Edits at a Minibinder Interface with POP5

The target is the ribonuclease P/MRP protein subunit POP5 from Branchiostoma.

Target sequence: MVRFKHRYVLAELVFGNDLLVYNVTQRVVYAAVRDIIEQLHGGYGIGLFTPGMSVKYINEYTRMVMVRCRRENLKILASAIPFIKHLPDGKGGQFPCFLRTLHVGGSIKACQKWLVQHNRQVLPTLLLRCTSEEEKSRMRKSIFDSTIVKEEPWTEGKNDT

Starting binder sequence: NLDFYEKLPKELADKLESLFKQGKTKEAVIEFIKFVSGEDGFSFFSEEELEALAKLYIKFINQ

Predicted starting complex, target first:
């Protein structure tokens, strides 16, 4: 029985325009990464490089994204990230963006420690963008909730099946 | 070529513009790749690997 070691890429999703909010989902980010891998490496590359690859986390306010991959595929994931230049806007169009890698960790726990510090640094700036106290309260709650990232929920799902 | 120049640090945006004006497109793309990859994301690539990736990126954006 083979057990795989993983790596976790924490990246900031930067929107190319100041369009306020399309709430980018984990599925959208995963599809973008998968599509780049297909364009660069073909269908064979999909089968080789995407096993164990998933988007584990995204926050709508900080726009931090965590992408997991198998350790041996870190170069493939890291090389795909710069190619992401647009994401679907949910209306049949595309909006310009890029992913900026800020941290690569060996565990969710290591990345969670990094996220806590990052969120503490960026929260004041994000609060300045809020227009109401209700929005500030929602933002604080969302950011604090998202800094508590559980290890591999779908690994636990395997245990449930 | 990048729709998000306004979102790049001023130093980087100026450097990329200068390199593009000099016709050094590959060098500009390498700098962009290094920026979006961060130290953690590019430090395990050799110079040859970064150059190859930049060439692929140029082909990709010209489609």
């Amino acid at each position: 029985m083979v057990r795989f070691k993983h790596r976790y890429v924490l990246a900031e999703l930067v929107f190319g325009n100041d369009l306020l909010v399309y709430n980018v989902t984990q599925r959208v980010v995963y599809a973008a990464v998968r599509d780049i891998i297909e364009q660069l490496h073909g269908g064979y590359g999909i089968g080789l490089f995407t096993p164990g690859m998933s988007v584990k986390y995204i926050n709508e306010y900080t726009r931090m994204v965590m992408v997991r991959c198998r350790r041996e595929n870190l170069k493939i994931l890291a090389s795909a990230i710069p190619f992401i230049k647009h994401l679907p806007d949910g209306k049949g169009g595309q909006f310009p963006c890029f992913l900026r890698t800020l941290h690569v960790g060996g565990s969710i726990k290591a990345c969670q420690k990094w996220l806590v510090q990052h969120n503490r640094q960026v929260l004041p700036t994000l609060l300045l963008r809020c227009t109401s106290e209700e929005e500030k309260s929602r933002m604080r709650k969302s950011i604090f909730d998202s800094t508590i990232v559980k290890e591999e929920p779908w690994t636990e799902g395997k245990n449930d099946t | 070529n990048l729709d998000f120049y306004e979102k790049l640090p001023k130093e980087l945006a100026d450097k990329l513009e200068s390199l593009f004006k000099q016709g050094k497109t590959k060098e500009a793309v390498i700098e962009f790749i290094k920026f979006v990859s961060g130290e953690d994301g590019f430090s395990f690539f050799s110079e040859e690997e970064l150059e190859a990736l930049a060439k692929l990126y140029i082909k990709f954006i010209n489609q």

Everything said here about structure and binding, good or bad, comes from computational prediction and not from laboratory measurement.

1. What happens when the first mutant swaps a charged side chain for an apolar one in the binder's N-terminal loop, Lys7 to Met, and gives a bare position in helix 3 a side chain, Gly41 to Leu?

Result: This mutant outperforms the starting design in silico, and both edits are carried forward. Lys7 lies along target Val14, Phe15 and Gly16 and pairs with target Asp18. Met7 gives up that salt bridge, keeps the three neighbors and adds target Cys97 and Phe98. Gly41 has almost no contact, whereas Leu41 reaches target Leu74, Ala78, Thr101 and Val104. A likely reason is that apolar side chains suit these mostly apolar patches, though the two edits are not separated.

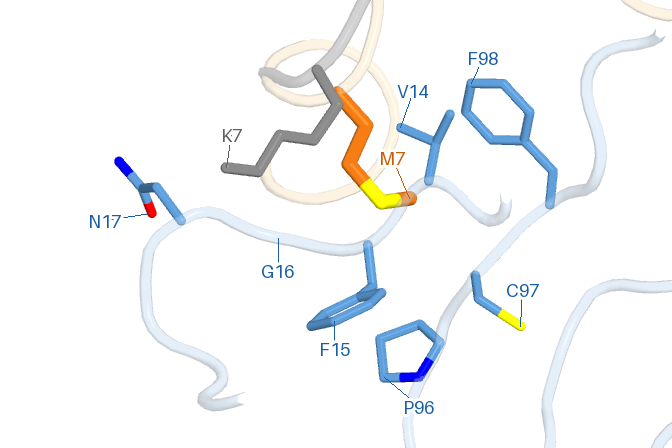
Lys7 to Met, with the old side chain in gray, the new one in orange and target residues, including Val14, Phe15, Cys97 and Phe98, in blue. The close-ups each come from a single predicted structure, whose polar contacts are dashed; some don't hold up in repeat predictions, and the text doesn't count them.

2. Can the current lead take a positive charge in the N-terminal loop, Phe4 to Arg, together with two tyrosines around helix 2, Phe32 to Tyr and Gly38 to Tyr?

Result: The mutant is expected to reduce affinity severely, so the lead stays as it is. Arg4 settles against target Pro96, and Tyr32 makes only slight contact, much as Phe32 does. Tyr38 gains a broad contact with target Thr101, Leu102, His103 and Val104, but binder Asp40 loses its hydrogen bond to the backbone of Val104, and Leu41 loses Thr101. The bulky Tyr38 may be crowding its neighbors; the three edits cannot be told apart.

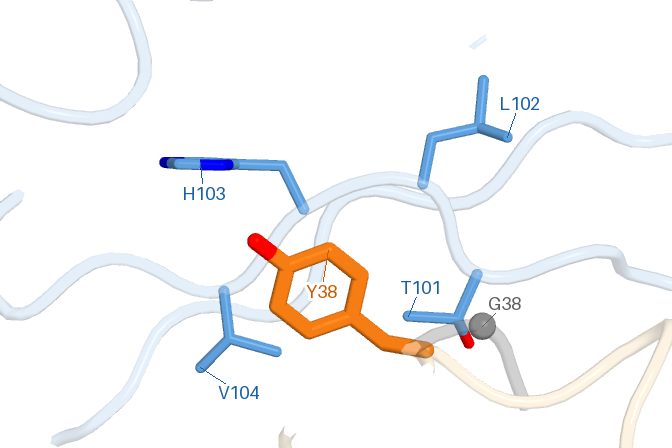
Gly38 to Tyr beside target Thr101, Leu102, His103 and Val104.

3. What do two small polar side chains do at neighboring positions in helix 2, with Val36 to Ser and Ser37 to Asn?

Result: Affinity is expected to improve, and both edits join the current lead. Val36 touches target Pro82 and Phe98. Ser36 lets go of Phe98, but its side chain hydrogen-bonds to the backbone of target Leu99, while the backbone pairing with Thr101 remains. Asn37 hydrogen-bonds to the backbone of target Ala78 and rests on Ala78 and Pro82, where Ser37 has little contact. The gain plausibly comes from polar side chains meeting exposed backbone, with the share of each edit unknown.

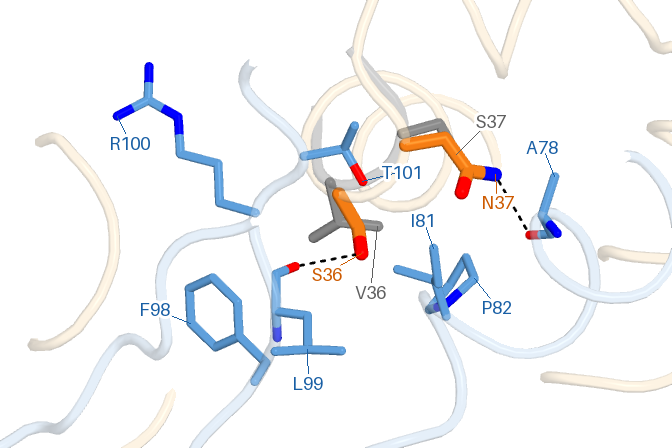
Val36 to Ser and Ser37 to Asn near target Ala78, Pro82, Leu99 and Thr101.

4. How does helix 2 respond to a smaller apolar residue, a hydroxyl and a lost side chain at once: Phe32 to Val, Phe35 to Tyr and Ser36 to Gly?

Result: In silico, the mutant underperforms the current lead, which is kept. Val32 still meets target Phe98 but loses Pro82. Tyr35 holds the same partners as Phe35, target Phe98 and Arg100. Gly36 keeps its backbone bonds to Thr101 but has no side chain to bond to the backbone of Leu99 or to cover Pro82. Those losses probably matter more than the change at 35, although the trial does not isolate them.

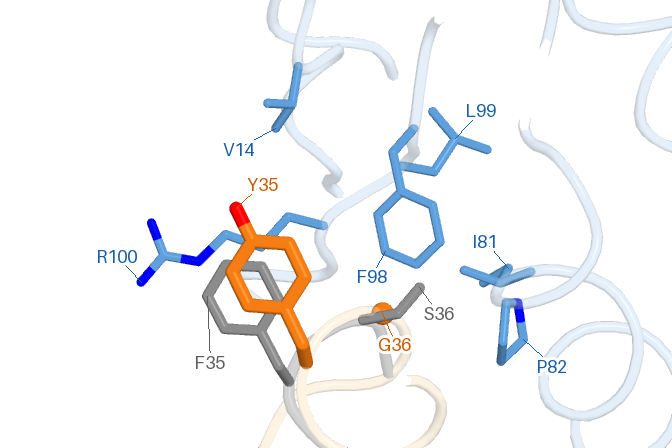
Ser36 to Gly and Phe35 to Tyr near target Pro82, Phe98, Leu99 and Arg100.

5. Can three apolar positions be trimmed or made polar together, through Leu8 to Ala in the N-terminal loop, Phe32 to Gln in helix 2 and Leu41 to Arg in helix 3?

Result: A large loss of affinity is expected, and none of the edits is kept. Ala8 no longer reaches target Phe98. Gln32 trades its contacts with Pro82 and Phe98 for a hydrogen bond to the backbone of Pro82. Arg41 leaves target Val9, Leu74, Ala78, Thr101 and Val104, and bonds to the backbone of Leu102 instead. A charged side chain is presumably a poor match for the largely apolar pocket that Leu41 fills, but the three edits share the blame.

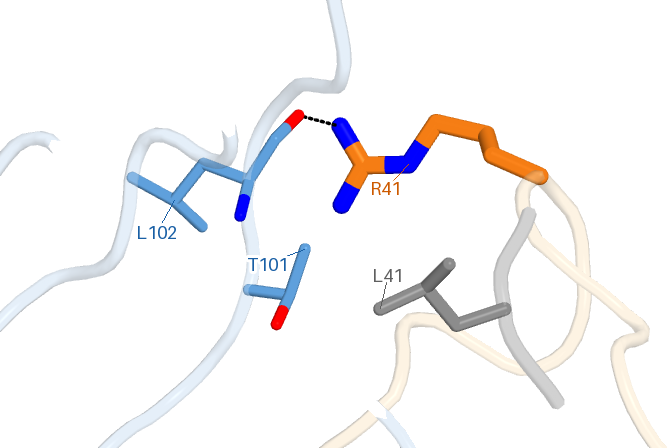
Leu41 to Arg near target Thr101 and Leu102, with the old binder laid onto the new pose.

6. What if Leu8 to Phe enlarges the loop contact while Phe32 to Asn replaces a ring in helix 2 with a small polar group?

Result: The mutant falls far behind the current lead in silico, and the lead is unchanged. Phe8 still rests on target Phe98, as Leu8 does. Asn32 loses both Pro82 and Phe98 and gains a hydrogen bond to target Lys85. One polar bond may not repay the lost apolar contact at 32, yet a cost from the larger Phe8 cannot be excluded.

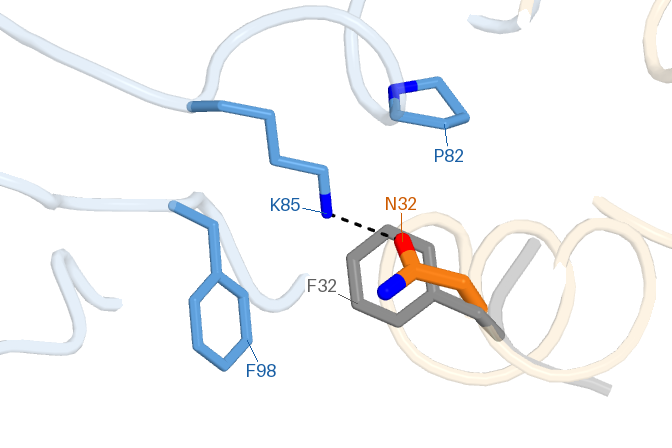
Phe32 to Asn near target Pro82, Lys85 and Phe98.

7. Does a negative charge facing target Lys85 help, when Phe4 to Glu is paired with Phe35 to Leu in helix 2?

Result: No; affinity is expected to drop sharply, and the lead stands. Glu4 does form a salt bridge with Lys85, but it loses Phe98. Leu35 makes no steady contact where Phe35 covers target Phe98 and Arg100. The whole binder also shifts, and Ser36 loses its bond to the backbone of Leu99. The new charge pair probably does not make up for the lost aromatic contacts, and the shift makes any finer reading uncertain.

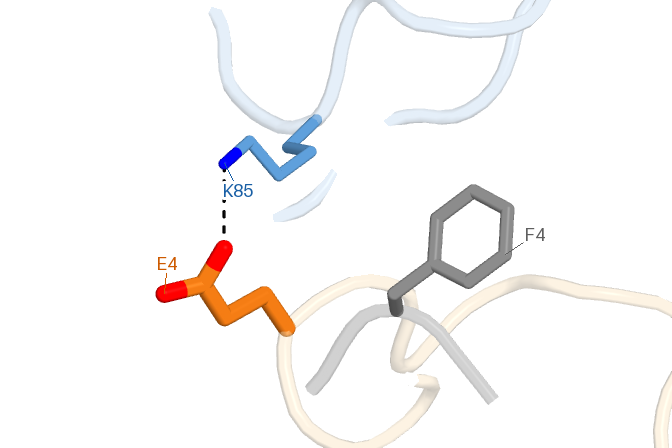
Phe4 to Glu near target Lys85, with the old binder laid onto the new pose.

8. How much is lost if two side chains are cut back, Asn37 to Ser in helix 2 and Leu41 to Gly in helix 3?

Result: The predicted loss is large, and both edits are dropped. Ser37 no longer bonds to the backbone of target Ala78 and has only slight contact there. Gly41 all but leaves the pocket formed by target Val9, Leu74, Ala78, Thr101 and Val104. Asp40 gains bonds to target His103 and the backbone of Val104, without rescuing the mutant. The emptied apolar pocket is a plausible main cause, but the pair is not separated.

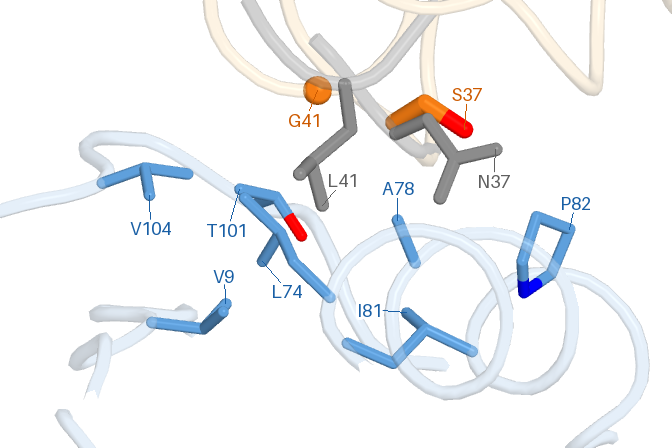
Leu41 to Gly and Asn37 to Ser near target Val9, Leu74, Ala78, Pro82 and Val104.

9. Is there room for two large rings, with Ser36 to Trp in helix 2 and Leu53 to Trp in helix 4?

Result: The mutant is expected to bind far more weakly than the current lead, which is retained. Ser36 bonds to the backbone of target Leu99, and Leu53 sits on target Ser79 and Phe83. With both tryptophans in place, the binder's position on the target is no longer predicted with confidence, so the contacts cannot explain the result or show which edit does more harm.

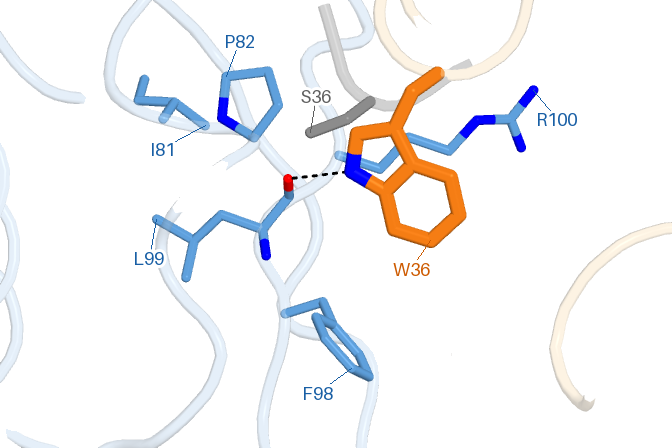
Ser36 to Trp near target Pro82, Phe98, Leu99 and Arg100.

10. What changes with another apolar side chain in the N-terminal loop, Met7 to Leu, and a large ring in helix 2, Asn37 to Trp?

Result: Hardly anything; predicted affinity is about level, and the current lead is kept. Leu7 holds target Phe15, Pro96, Cys97 and Phe98 but loses Val14. Trp37 still hydrogen-bonds to the backbone of Ala78 and touches Ala78 and Pro82, as Asn37 does. Similar contacts at both positions fit the level outcome.

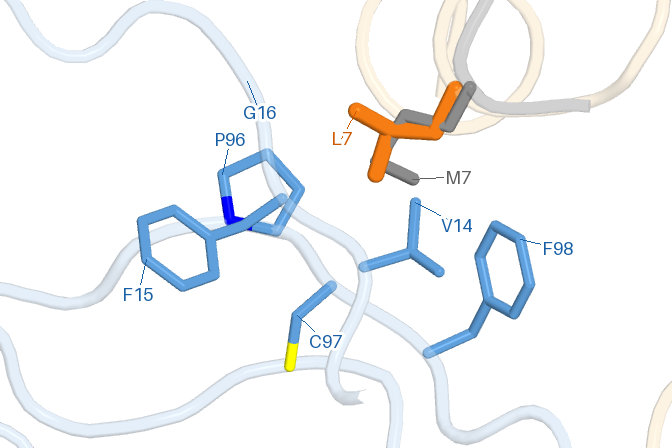
Met7 to Leu near target Val14, Phe15, Pro96, Cys97 and Phe98.

11. Can helix 2 carry a positive charge, Phe35 to Lys, while helix 4 takes a larger ring, Tyr57 to Trp?

Result: The mutant underperforms by a wide margin in silico, and the lead does not change. Lys35 loses steady contact with target Phe98 and Arg100. Trp57 stays on target Pro82 and Phe83 and bonds to the backbone of Pro82, but gives up the hydrogen bond to Lys85. Placing a positive charge near Arg100 is a likely penalty, though Trp57 may contribute.

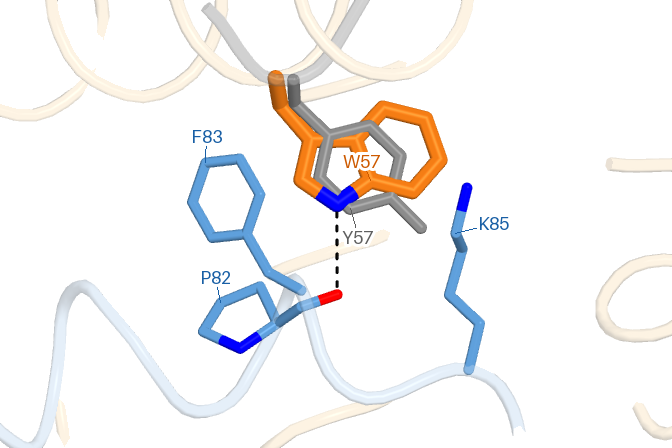
Tyr57 to Trp near target Pro82, Phe83 and Lys85.

12. Do two conservative edits matter, Leu8 to Met in the loop and Phe35 to Tyr in helix 2?

Result: Predicted affinity is essentially unchanged, and the current lead is retained. Met8 has a weaker hold on target Phe98 than Leu8. Tyr35 keeps both target Phe98 and Arg100. Keeping an aromatic ring at 35 probably helps to preserve the interface.

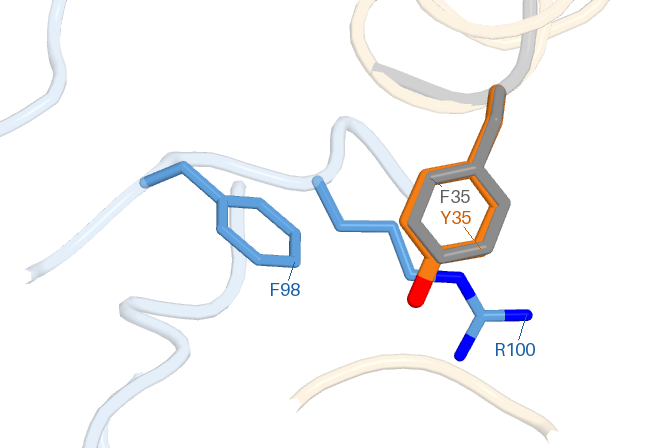
Phe35 to Tyr near target Phe98 and Arg100.

13. What follows from swapping a ring for a branched chain in helix 2, Phe32 to Leu, and an apolar chain for a polar ring in helix 4, Leu53 to His?

Result: Weaker binding is expected, so neither edit is kept. Leu32 makes no steady contact, whereas Phe32 meets target Pro82 and Phe98. His53 remains near target Ser79 but loses Phe83. A more polar ring is probably a poorer partner for Phe83, but the loss at 32 may weigh as much.

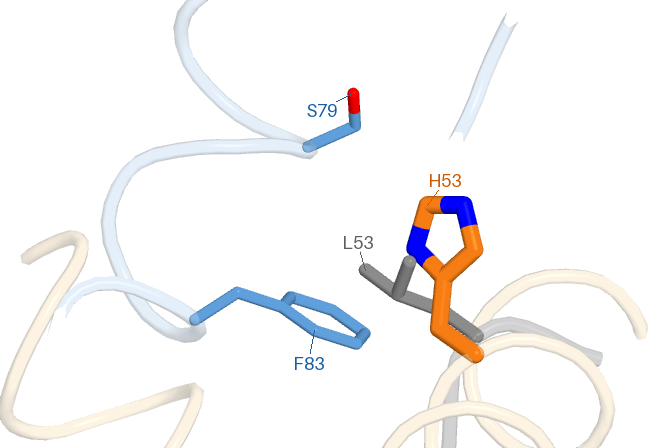
Leu53 to His near target Ser79 and Phe83.

14. How does the interface fare with Met7 to Gln in the N-terminal loop, Phe45 to Ile in the loop after helix 3 and Leu56 to Phe in helix 4?

Result: Affinity is expected to fall steeply, and the lead stays put. Gln7 keeps target Pro96 and Phe98 but loses Val14, Phe15 and Cys97. Ile45 has no steady contact, where Phe45 covers target Lys75, Ala78 and Ser79. Phe56 keeps Phe83 and adds Leu40. The losses at 7 and 45 are the likelier causes, since 56 gains contact, but no edit is tested alone.

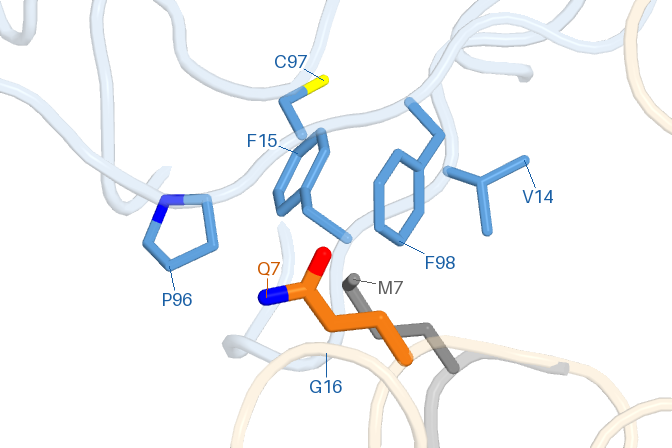
Met7 to Gln near target Val14, Phe15, Pro96, Cys97 and Phe98.

15. What does the mutant gain or lose with a longer acid in helix 3, Asp40 to Glu, a smaller apolar chain nearby, Phe44 to Leu, and a charge in helix 4, Leu56 to Lys?

Result: It outperforms the current lead in silico, and all three edits are carried forward. Glu40 reaches target Val104, where Asp40 has no steady contact. Leu44 holds target Leu74 and Lys75 just as Phe44 does, including the backbone hydrogen bond to Lys75. Lys56 keeps Phe83, adds Leu40 and bonds to that residue's backbone. The longer chains at 40 and 56 probably help by reaching further, though the credit cannot be divided.

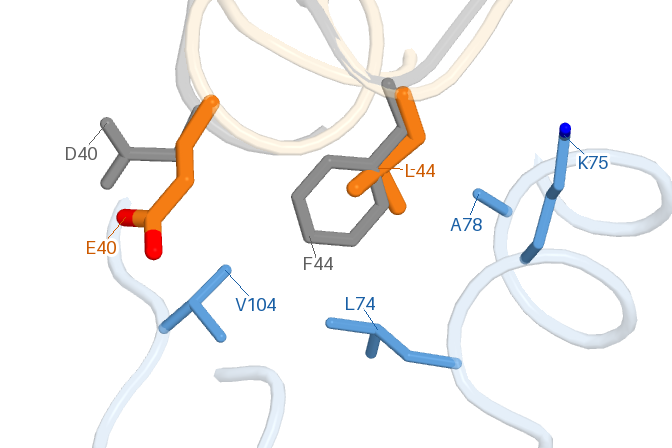
Phe44 to Leu and Asp40 to Glu near target Leu74, Lys75, Ala78 and Val104.

16. Can Leu2 to Ala in the N-terminal loop, Phe35 to Tyr in helix 2 and Leu44 to Glu in helix 3 be made together?

Result: They leave predicted affinity about where it is, and the current lead is kept. Position 2 has no steady contact before or after. Tyr35 keeps target Phe98 and Arg100 and adds a hydrogen bond to Arg100. Glu44 nearly loses target Leu74 and Lys75. The gain at 35 may offset the loss at 44, but this trial cannot confirm it.

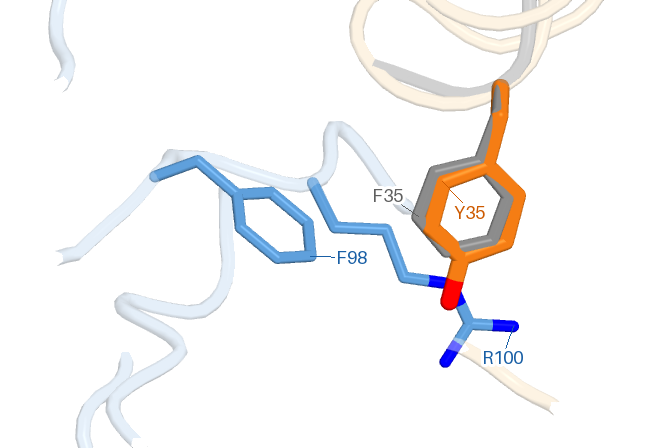
Phe35 to Tyr near target Phe98 and Arg100.

17. Does an acid facing target Arg100 work, with Phe35 to Glu in helix 2 and Leu41 to Phe in helix 3?

Result: A severe loss is expected, and both edits are discarded. Glu35 forms a salt bridge with Arg100 but leaves Phe98. Phe41 touches the same five target residues as Leu41: Val9, Leu74, Ala78, Thr101 and Val104. Losing the aromatic contact at 35 is the more visible cost, although a poorer fit of the larger ring at 41 remains possible.

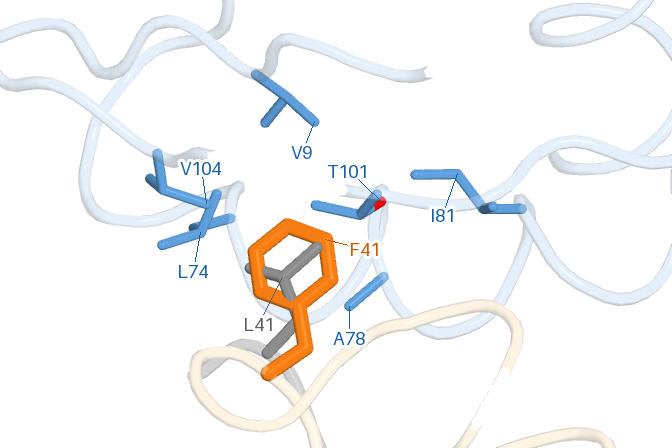
Leu41 to Phe near target Val9, Leu74, Ala78, Thr101 and Val104.

18. What if the loop gains a positive charge, Leu8 to Arg, and helix 2 trades its ring for a branched chain, Phe35 to Ile?

Result: The mutant is expected to reduce affinity, and the lead remains. Arg8 still lies against target Phe98. Ile35 no longer touches Phe98 and only grazes Arg100 and Thr101. Binder Phe4 also loses target Lys85 and Phe98. A smaller, non-aromatic chain probably covers too little at 35, but Arg8 may add to the harm.

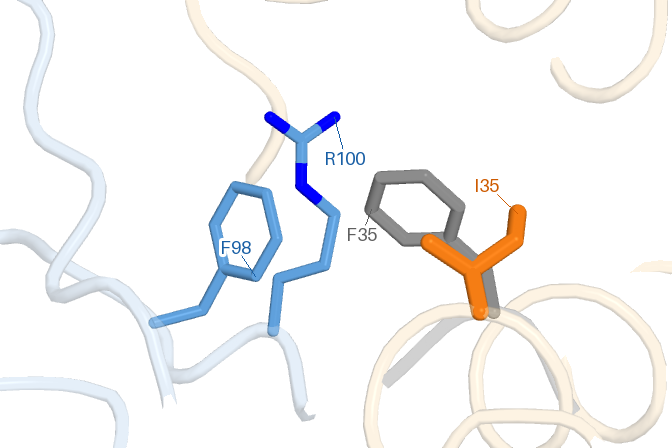
Phe35 to Ile near target Phe98 and Arg100.

19. How do a large ring in helix 2, Ser36 to Trp, and two changes in helix 4, Leu53 to Ala and Lys56 to Met, work together?

Result: This mutant underperforms the current lead in silico, and no edit is kept. Trp36 spreads over target Val14, Pro82, Phe98, Leu99 and Arg100, but loses the side-chain bond to the backbone of Leu99. Ala53 barely reaches Phe83 and leaves Ser79. Met56 keeps Leu40 and Phe83 without the bond to the backbone of Leu40. Lost hydrogen bonds and a shortened chain at 53 plausibly outweigh the wider contact at 36.

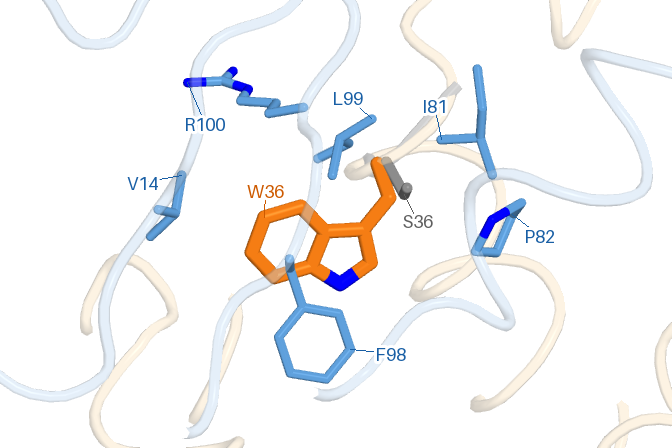
Ser36 to Trp near target Val14, Pro82, Phe98, Leu99 and Arg100.

The overall best is the mutant from trial 15, which combines Lys7 to Met, Val36 to Ser, Ser37 to Asn, Asp40 to Glu, Gly41 to Leu, Phe44 to Leu and Leu56 to Lys. It is predicted to bind far better than the starting design.

Final binder sequence: NLDFYEMLPKELADKLESLFKQGKTKEAVIEFIKFSNGEELFSLFSEEELEALAKKYIKFINQ

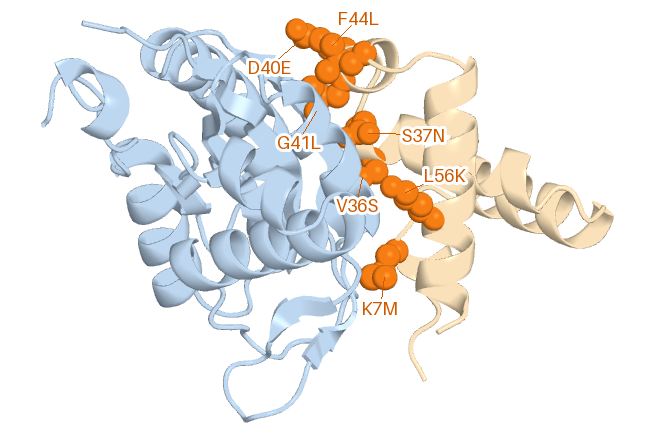
The whole final complex, with the target in pale blue, the binder in pale orange and the side chains that differ from the start as orange spheres.

What this target wants from a binder

The predictions favor an apolar center. Position 41 does best with leucine, filling the pocket of target Val9, Leu74, Ala78, Thr101 and Val104; glycine and arginine both come with large losses. Position 7 favors methionine or leucine beside target Phe15, Cys97 and Phe98. Positions 32 and 35 favor aromatic rings against target Phe98: every replacement of Phe32 accompanies a loss, while Tyr35 appears tolerated and leucine, isoleucine, lysine and glutamate do not. In helix 4, leucine at 53 looks best for covering target Phe83.

Polar side chains are favored where they meet target backbone: serine at 36 for Leu99, asparagine at 37 for Ala78 and lysine at 56 for Leu40. Position 37 also seems to accept tryptophan. Position 44 looks forgiving, and glutamate at 40 belongs to a favorable set.

The predictions advise against putting charge in place of the rings at 4 and 35, even where a salt bridge forms, and against tryptophan at 36. Nearly all of this rests on edits made together, so each single-position lesson is a lead to test, not a settled rule.